# Nanobody mutations at the interface with a bacterial Hpt domain

The nanobody covered a mostly helical surface of a bacterial Hpt domain-containing protein, together with a short stretch near the target's N-terminus. All structures and outcomes below were computed rather than measured, so experiments might show different effects.

Target sequence: MSDLSQKSLNLVDMSVLQSLKAYARSPAFMPQLVGIFEEHGRSSLIELRMALSDQDIESVRRVAHRFKGSCLNMGAQALASELKQLETVAPDTKWPADKVETTYHELSQLFDTTCSYLKSLN

Starting nanobody: EVQLQASGGGLVQPGGSLRLSCAASGINSRRNAMSWYRQAPGKQREVVATIVRKKYFFYQDSVEGRFTISRDMAKNTVYLQMNSLKPEDTAVYFCNARVTTGTSEDYWGQGTQVTVSS

Computed backbone of the complex, before any changes:
């Protein structure tokens, strides 16, 4: 079979994580990075929930873009993929209350699962 | 109440295969991530594989290519197909559901022993 060019749907990008570990000069490096990512990500999720509730598409795009950058830097590629979808929504997109909650919970699920994995690397 | 029922462990020779199953009840399947963990004697419990919404996967490096996690949403059941088993895979295997409803909560099934030995 000749066509095996499928992209992985892994929760994390291990090549990014291994690159980060290669820069580690102490046991504290990776826990500190994960802590910063976790704090920033939790704040970003709160901002996204508020922007979605306010139907503020420009804020949704801006926060999604910023949070996606942090995710890519940490190898959190599944979460980055979902944030890209938010970043690129159509200009007339609306989020009724149940859609706001679903979106927030699905992003939180990926975020919590990703953080749990990143913490286990120590 | 949330219940996770794991089964399928056993004794197998190196190179053999086993399939673990974890039936879940009391969980909103759209709002959980399902994982298999393992704990070998004297070691910390470690994540082996994770599946989120049949779309996102994680595999520990030591099992990638040999183990496959899968999920039947209709049956609310998670599977771990373990092929090319090695003595290093010997451990108690645990099913986990992580449910996010405001705060994240972990739910654990009973462990099932997998022993890989000649």
């Amino acid at each position: 079979m000749s066509d095996l060019s499928q992209k992985s749907l892994n929760l994390v990008d291990m090549s990014v994580l291994q690159s980060l570990k290669a820069y580690a000069r102490s046991p504290a490096f990776m826990p500190q990075l994960v802590g910063i990512f976790e704090e920033h990500g939790r704040s970003s999720l709160i901002e996204l929930r508020m922007a979605l509730s306010d139907q503020d598409i420009e804020s949704v795009r801006r926060v999604a873009h910023r949070f996606k950058g942090s995710c890519l830097n940490m190898g959190a590629q599944a979460l980055a993929s979902e944030l890209k979808q938010l970043e690129t929504v159509a200009p007339d997109t609306k989020w009724p209350a149940d859609k706001v909650e679903t979106t927030y919970h699905e992003l939180s699920q990926l975020f919590d699962t990703t953080c749990s994995y990143l913490k286990s690397l120590n | 109440e949330v219940q996770l029922q794991a089964s399928g462990g056993g004794l197998v020779q190196p190179g053999g295969s086993l399939r673990l199953s974890c039936a879940a009840s009391g969980i909103n399947s759209r709002r959980n991530a399902m994982s298999w963990y393992r704990q070998a004697p004297g070691k910390q419990r470690e994540v082996v594989a994770t599946i989120v919404r049949k779309k996102y996967f994680f595999y520990q490096d030591s099992v990638e290519g040999r183990f496959t996690i899968s999920r039947d949403m209709a049956k609310n059941t998670v599977y771990l197909q373990m092929n090319s088993l090695k003595p290093e895979d010997t451990a108690v295997y645990f099913c986990n559901a992580r449910v996010t409803t405001g705060t994240s909560e972990d739910y654990w099934g009973q462990g099932t022993q997998v022993t890989v030995s000649s």

Residues were numbered sequentially along each chain, without an antibody numbering scheme. The binder's CDR2 loop lay against target L9, L11, E82 and L110, while CDR3 met the helix bearing target D112 and S116. Each variant was built from and compared with the reference, the best design up to that point.

## 1. T100->S

With T100->S in CDR3, the predicted interaction gained strength over the starting design. Threonine had rested against target S108. Serine kept that contact, reached target Q109, and formed hydrogen bonds to target D112 and, through its backbone, target H105. Losing the methyl group may have allowed a closer fit to the helix. This variant became the reference.

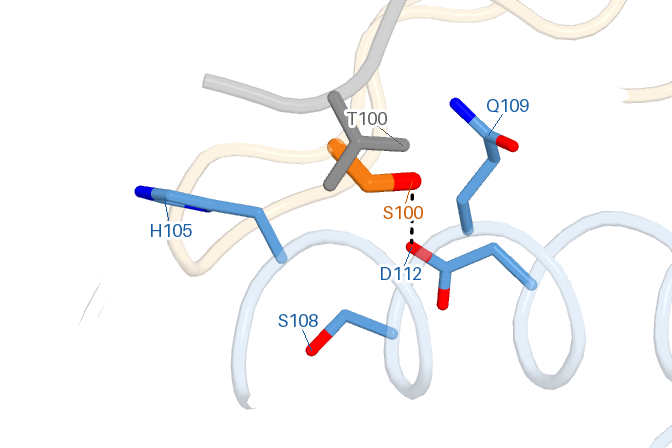
T100->S with target H105, S108, Q109 and D112, showing the old side chain in gray, the new one in orange and target residues in blue. The close-ups each come from a single predicted structure, whose polar contacts are dashed; the discussion ignores those that don't recur across predictions.

## 2. F58->E and S104->G

For F58->E in CDR2 with S104->G in CDR3, predicted binding deteriorated. Phenylalanine had packed against target L11, V12 and Y117. Glutamate added hydrogen bonds to target N10 and the backbone of target L11 and V12, but placed a charge beside hydrophobic groups. Glycine only grazed target D112, and binder R98 lost its bond to target S116. Either mutation could have been responsible, and neither was kept.

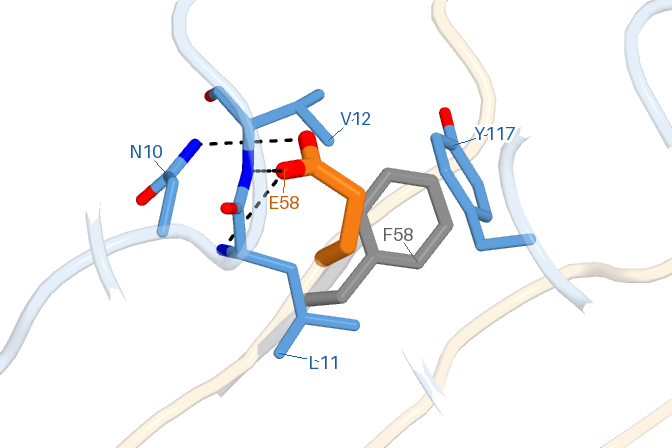
F58->E with target N10, L11, V12 and Y117.

## 3. V52->A

The V52->A variant was predicted to bind far more loosely and was discarded. This CDR2 valine had sat against target Q109 and L110, whereas the alanine variant could not be placed reliably. The branched side chain probably filled space that a single methyl could not.

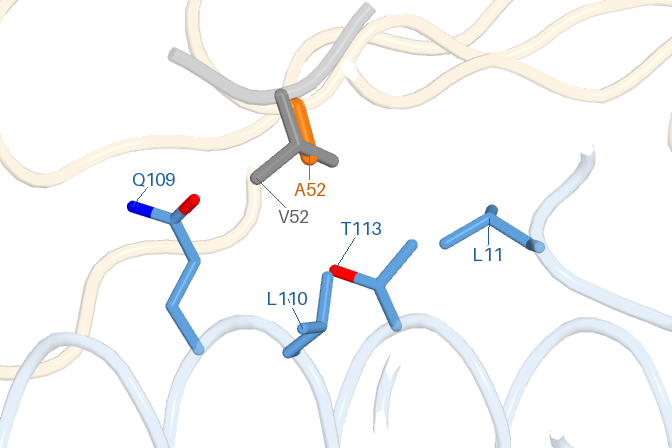
V52->A with target L11, Q109, L110 and T113.

## 4. S104->T

The computed verdict on S104->T was a loss. Threonine preserved serine's contact with target D112 and added a hydrogen bond to it, while binder F57 stopped packing against target L9. These contacts did not clearly explain the decline. Serine was retained.

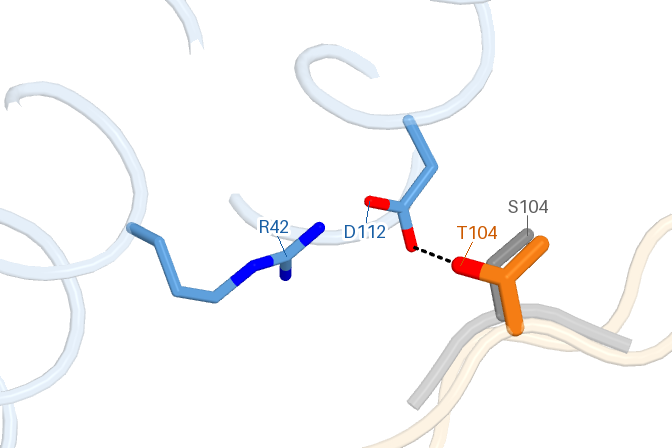
S104->T with target R42 and D112.

## 5. Y56->N

With Y56->N in CDR2, predicted engagement was far worse than for the reference. Tyrosine had lain against target L9, L11, A78, E82 and L110 and hydrogen-bonded to that glutamate. No dependable binding geometry emerged for asparagine, which was probably too small and polar to replace the ring. The mutation was dropped.

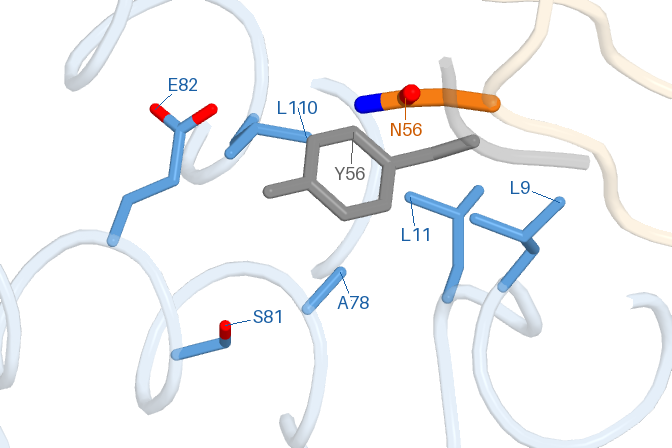
Y56->N, laid onto the reference's pose, with target L9, L11, A78, S81, E82 and L110.

## 6. S104->H

The modelled interaction of the S104->H variant lost strength, and the reference stood. Histidine touched target D112 as serine had, so the contacts offered no clear cause. Alongside the threonine result, this suggested that extra bulk was unhelpful here.

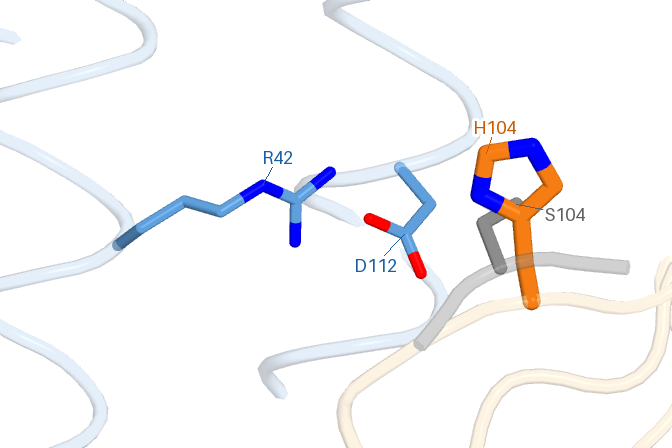
S104->H with target R42 and D112.

## 7. S100->P

The result of S100->P was a steep deterioration in predicted binding. Serine had bonded to target H105 and D112, but the proline variant yielded no trustworthy complex and was rejected. Proline lacks both a hydroxyl and a backbone NH, and its ring may also have distorted CDR3.

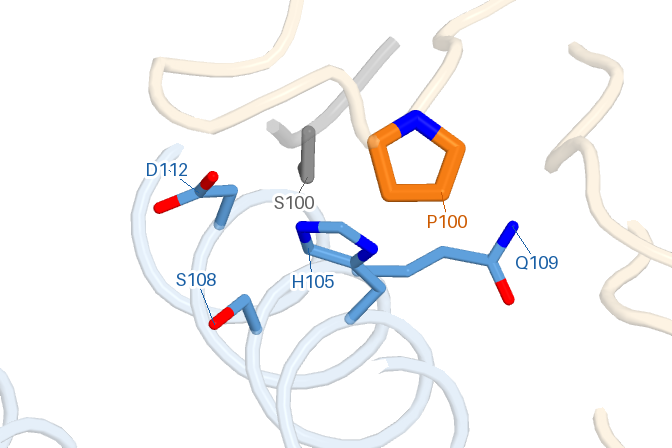
S100->P with target H105, S108, Q109 and D112.

## 8. R31->Y and F58->M

The variant combining R31->Y in CDR1 with F58->M was predicted to bind more tightly. Tyrosine kept arginine's backbone hydrogen bond to target Q109 and added packing against target H105. Methionine lost phenylalanine's contact with target V12 but still offered a nonpolar surface to target L11 and Y117. Both mutations were carried forward, their separate contributions unresolved.

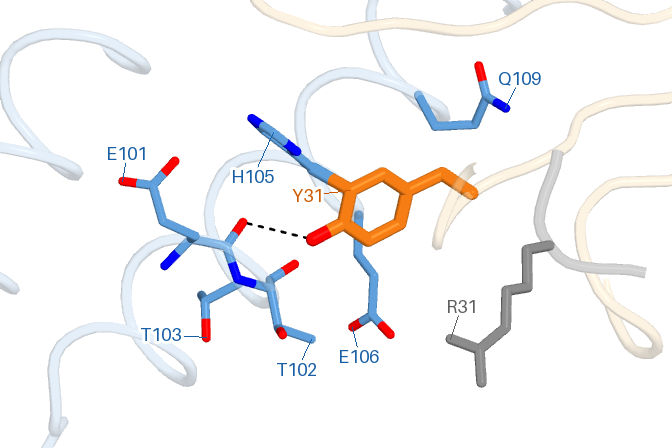
R31->Y with target E101, T102, T103, H105, E106 and Q109.

## 9. F57->S and G102->W

Pairing F57->S in CDR2 with G102->W in CDR3 gave a predicted loss. Serine preserved the main-chain hydrogen bonds to target L9 and L11 and replaced packing against target S8 with a hydrogen bond. Tryptophan reached target R49, whereas glycine had only brushed target Y104, but binder S104 lost contact with target D112. The cost could not be assigned to either mutation, and both were dropped.

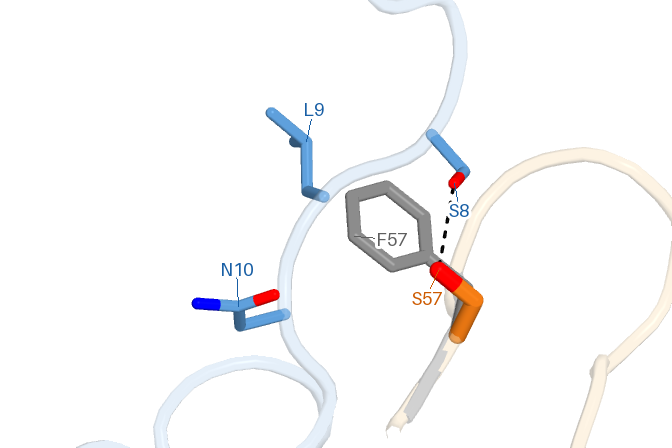
F57->S with target S8, L9 and N10.

## 10. S100->Q and G102->W

With S100->Q and G102->W in place, modelled engagement was far worse. Glutamine still met target S108 but gave up serine's contact with target Q109 and bond to target D112. Tryptophan scarcely reached target R49, and binder K55 lost a main-chain bond to target L9. Two enlarged side chains may have unseated CDR3. The reference was unchanged.

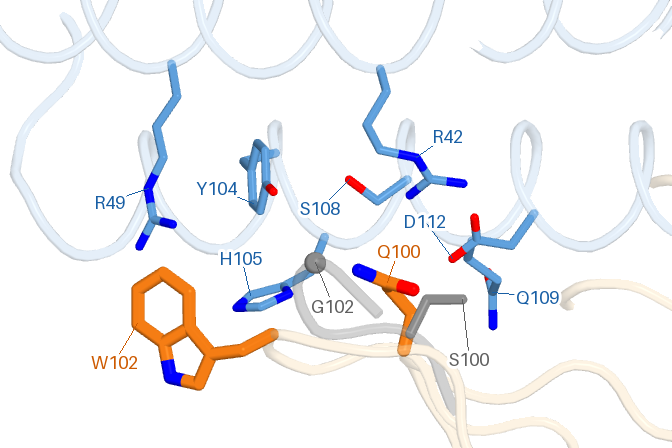
S100->Q and G102->W with target R42, R49, Y104, H105, S108, Q109 and D112.

## 11. R53->G

R53->G in CDR2 greatly weakened the predicted interaction and was not adopted. Arginine had formed a salt bridge with target E82 and leaned on target E106, while glycine made no persistent contact. This acidic patch appeared to favor a long, positively charged partner.

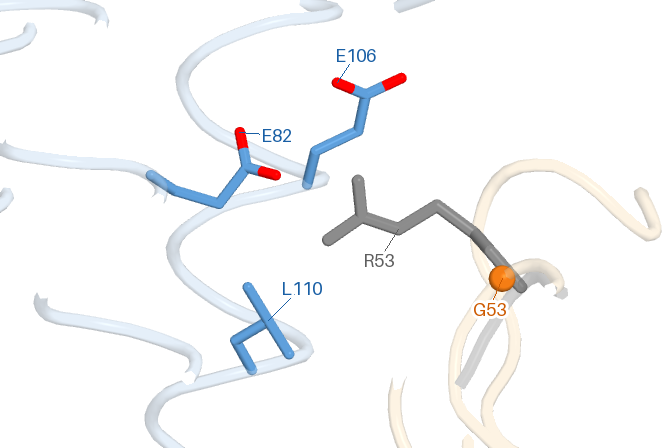
R53->G with target E82, E106 and L110.

## 12. Y56->A and T103->N

For Y56->A with T103->N in CDR3, predicted binding deteriorated sharply. The variant had no reliable placement and was set aside. Binder T103 had only skimmed target D112, so the loss of tyrosine's packing and its bond to target E82 seemed the likelier cause, although the mutations were not separated.

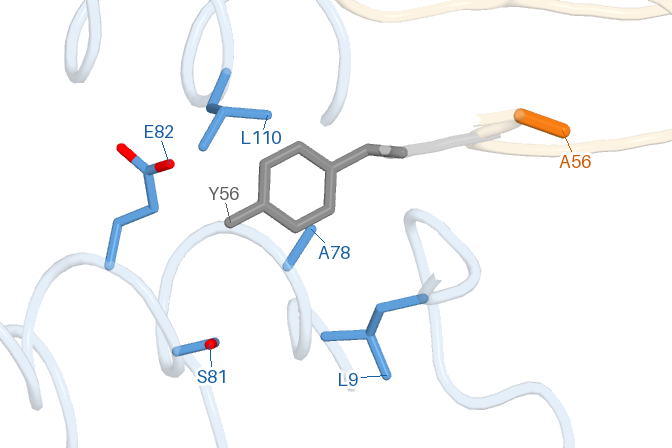
Y56->A, laid onto the reference's pose, with target L9, A78, S81, E82 and L110.

## 13. R98->E and D106->H

The CDR3 variant carrying R98->E and D106->H was predicted to hold the target more tightly. Glutamate kept arginine's hydrogen bond to target S116, packed against target D112, bonded to the side chain and backbone of target T113, and used its own backbone to bond to target Q109. Histidine also bonded to target S116, where aspartate had made no lasting contact. Elsewhere, packing against target N10, L11 and Y117 increased, although binder K55 and F57 each lost a contact. The richer polar network plausibly helped, and both mutations entered the reference.

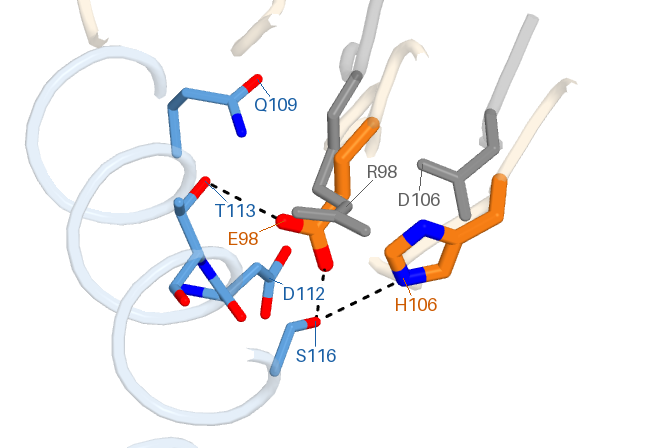
R98->E and D106->H with target Q109, D112, T113 and S116.

## 14. Y56->F and S100->R

Together, Y56->F and S100->R registered a computed loss. Phenylalanine retained most of tyrosine's packing but lost target L9 and the hydrogen bond to target E82. Arginine gained a salt bridge with target D112 and a bond to target H105, while binder E98 lost its bond to target Q109. The gains, including new CDR1 contacts, apparently failed to compensate, and neither mutation was kept.

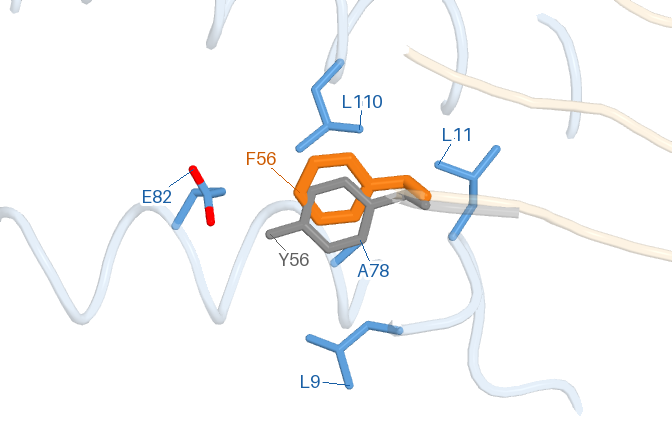
Y56->F with target L9, L11, A78, E82 and L110.

## 15. E98->N and G102->Y

With E98->N and G102->Y, the target was predicted to be engaged far less well. Asparagine made only glancing contact with target D112, T113 and S116, perhaps being too short to sustain glutamate's hydrogen bonds. Tyrosine exchanged glycine's marginal contact with target R42 for an equally faint one with target R49. Neither effect was isolated, and the pair was rejected.

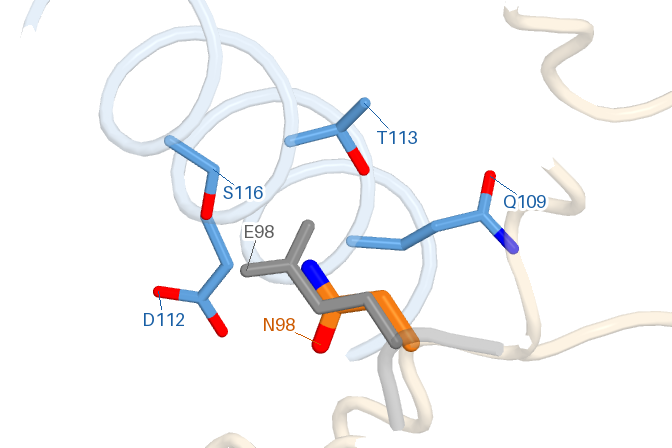
E98->N with target Q109, D112, T113 and S116.

## 16. Y56->R and E98->G

The predicted interaction lost much of its strength with Y56->R and E98->G, and no credible complex emerged. The variant removed both the ring beside target A78 and L110 and the side chain bonded to target T113 and S116, probably weakening two anchors at once. It was discarded.

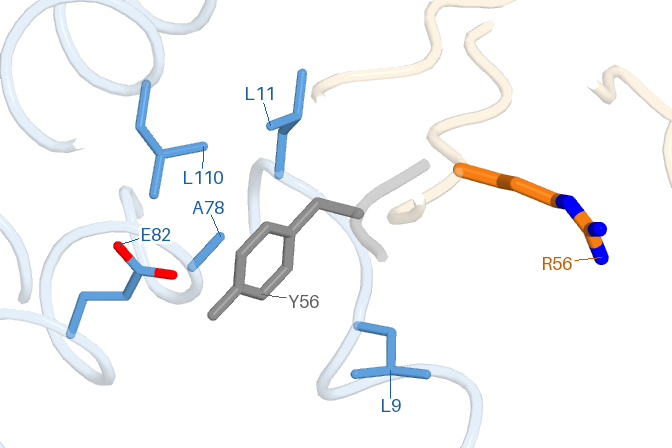
Y56->R, laid onto the reference's pose, with target L9, L11, A78, E82 and L110.

## The resulting design

The best design was variant 13, which carried R31->Y, F58->M, R98->E, T100->S and D106->H. It was predicted to bind far better than the starting nanobody, with a confidently modelled interface.

Final sequence: EVQLQASGGGLVQPGGSLRLSCAASGINSRYNAMSWYRQAPGKQREVVATIVRKKYFMYQDSVEGRFTISRDMAKNTVYLQMNSLKPEDTAVYFCNAEVSTGTSEHYWGQGTQVTVSS

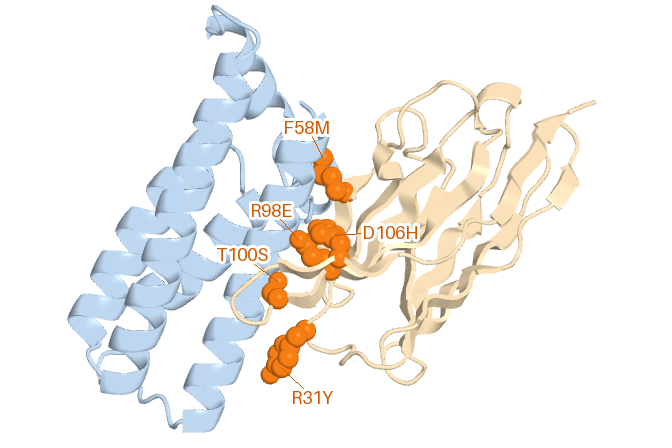
The final complex, with the target in pale blue, the binder in pale orange and side chains that differ from the start as orange spheres.

## What the predictions favored

In CDR2, the predictions favored valine at 52 against target L110, arginine at 53 opposite target E82, and tyrosine at 56 for both packing and hydrogen bonding. Single replacements with smaller residues were very costly at each. Binder F57 paired its backbone with target L9 and L11. Nonpolar M58 beside target L11 and Y117 was favored jointly with aromatic Y31 against target H105.

In CDR3, the predictions favored small serines at 100 and 104 near target D112, and the polar pair E98 and H106 bonding to the helix around target S116. They disfavored proline at 100 and larger residues at 104. Long side chains at 100, aromatics at 102, glutamate at 58 and shorter residues at 98 also fared poorly, though only in double mutants. Added hydrogen bonds or salt bridges did not by themselves ensure better predicted binding.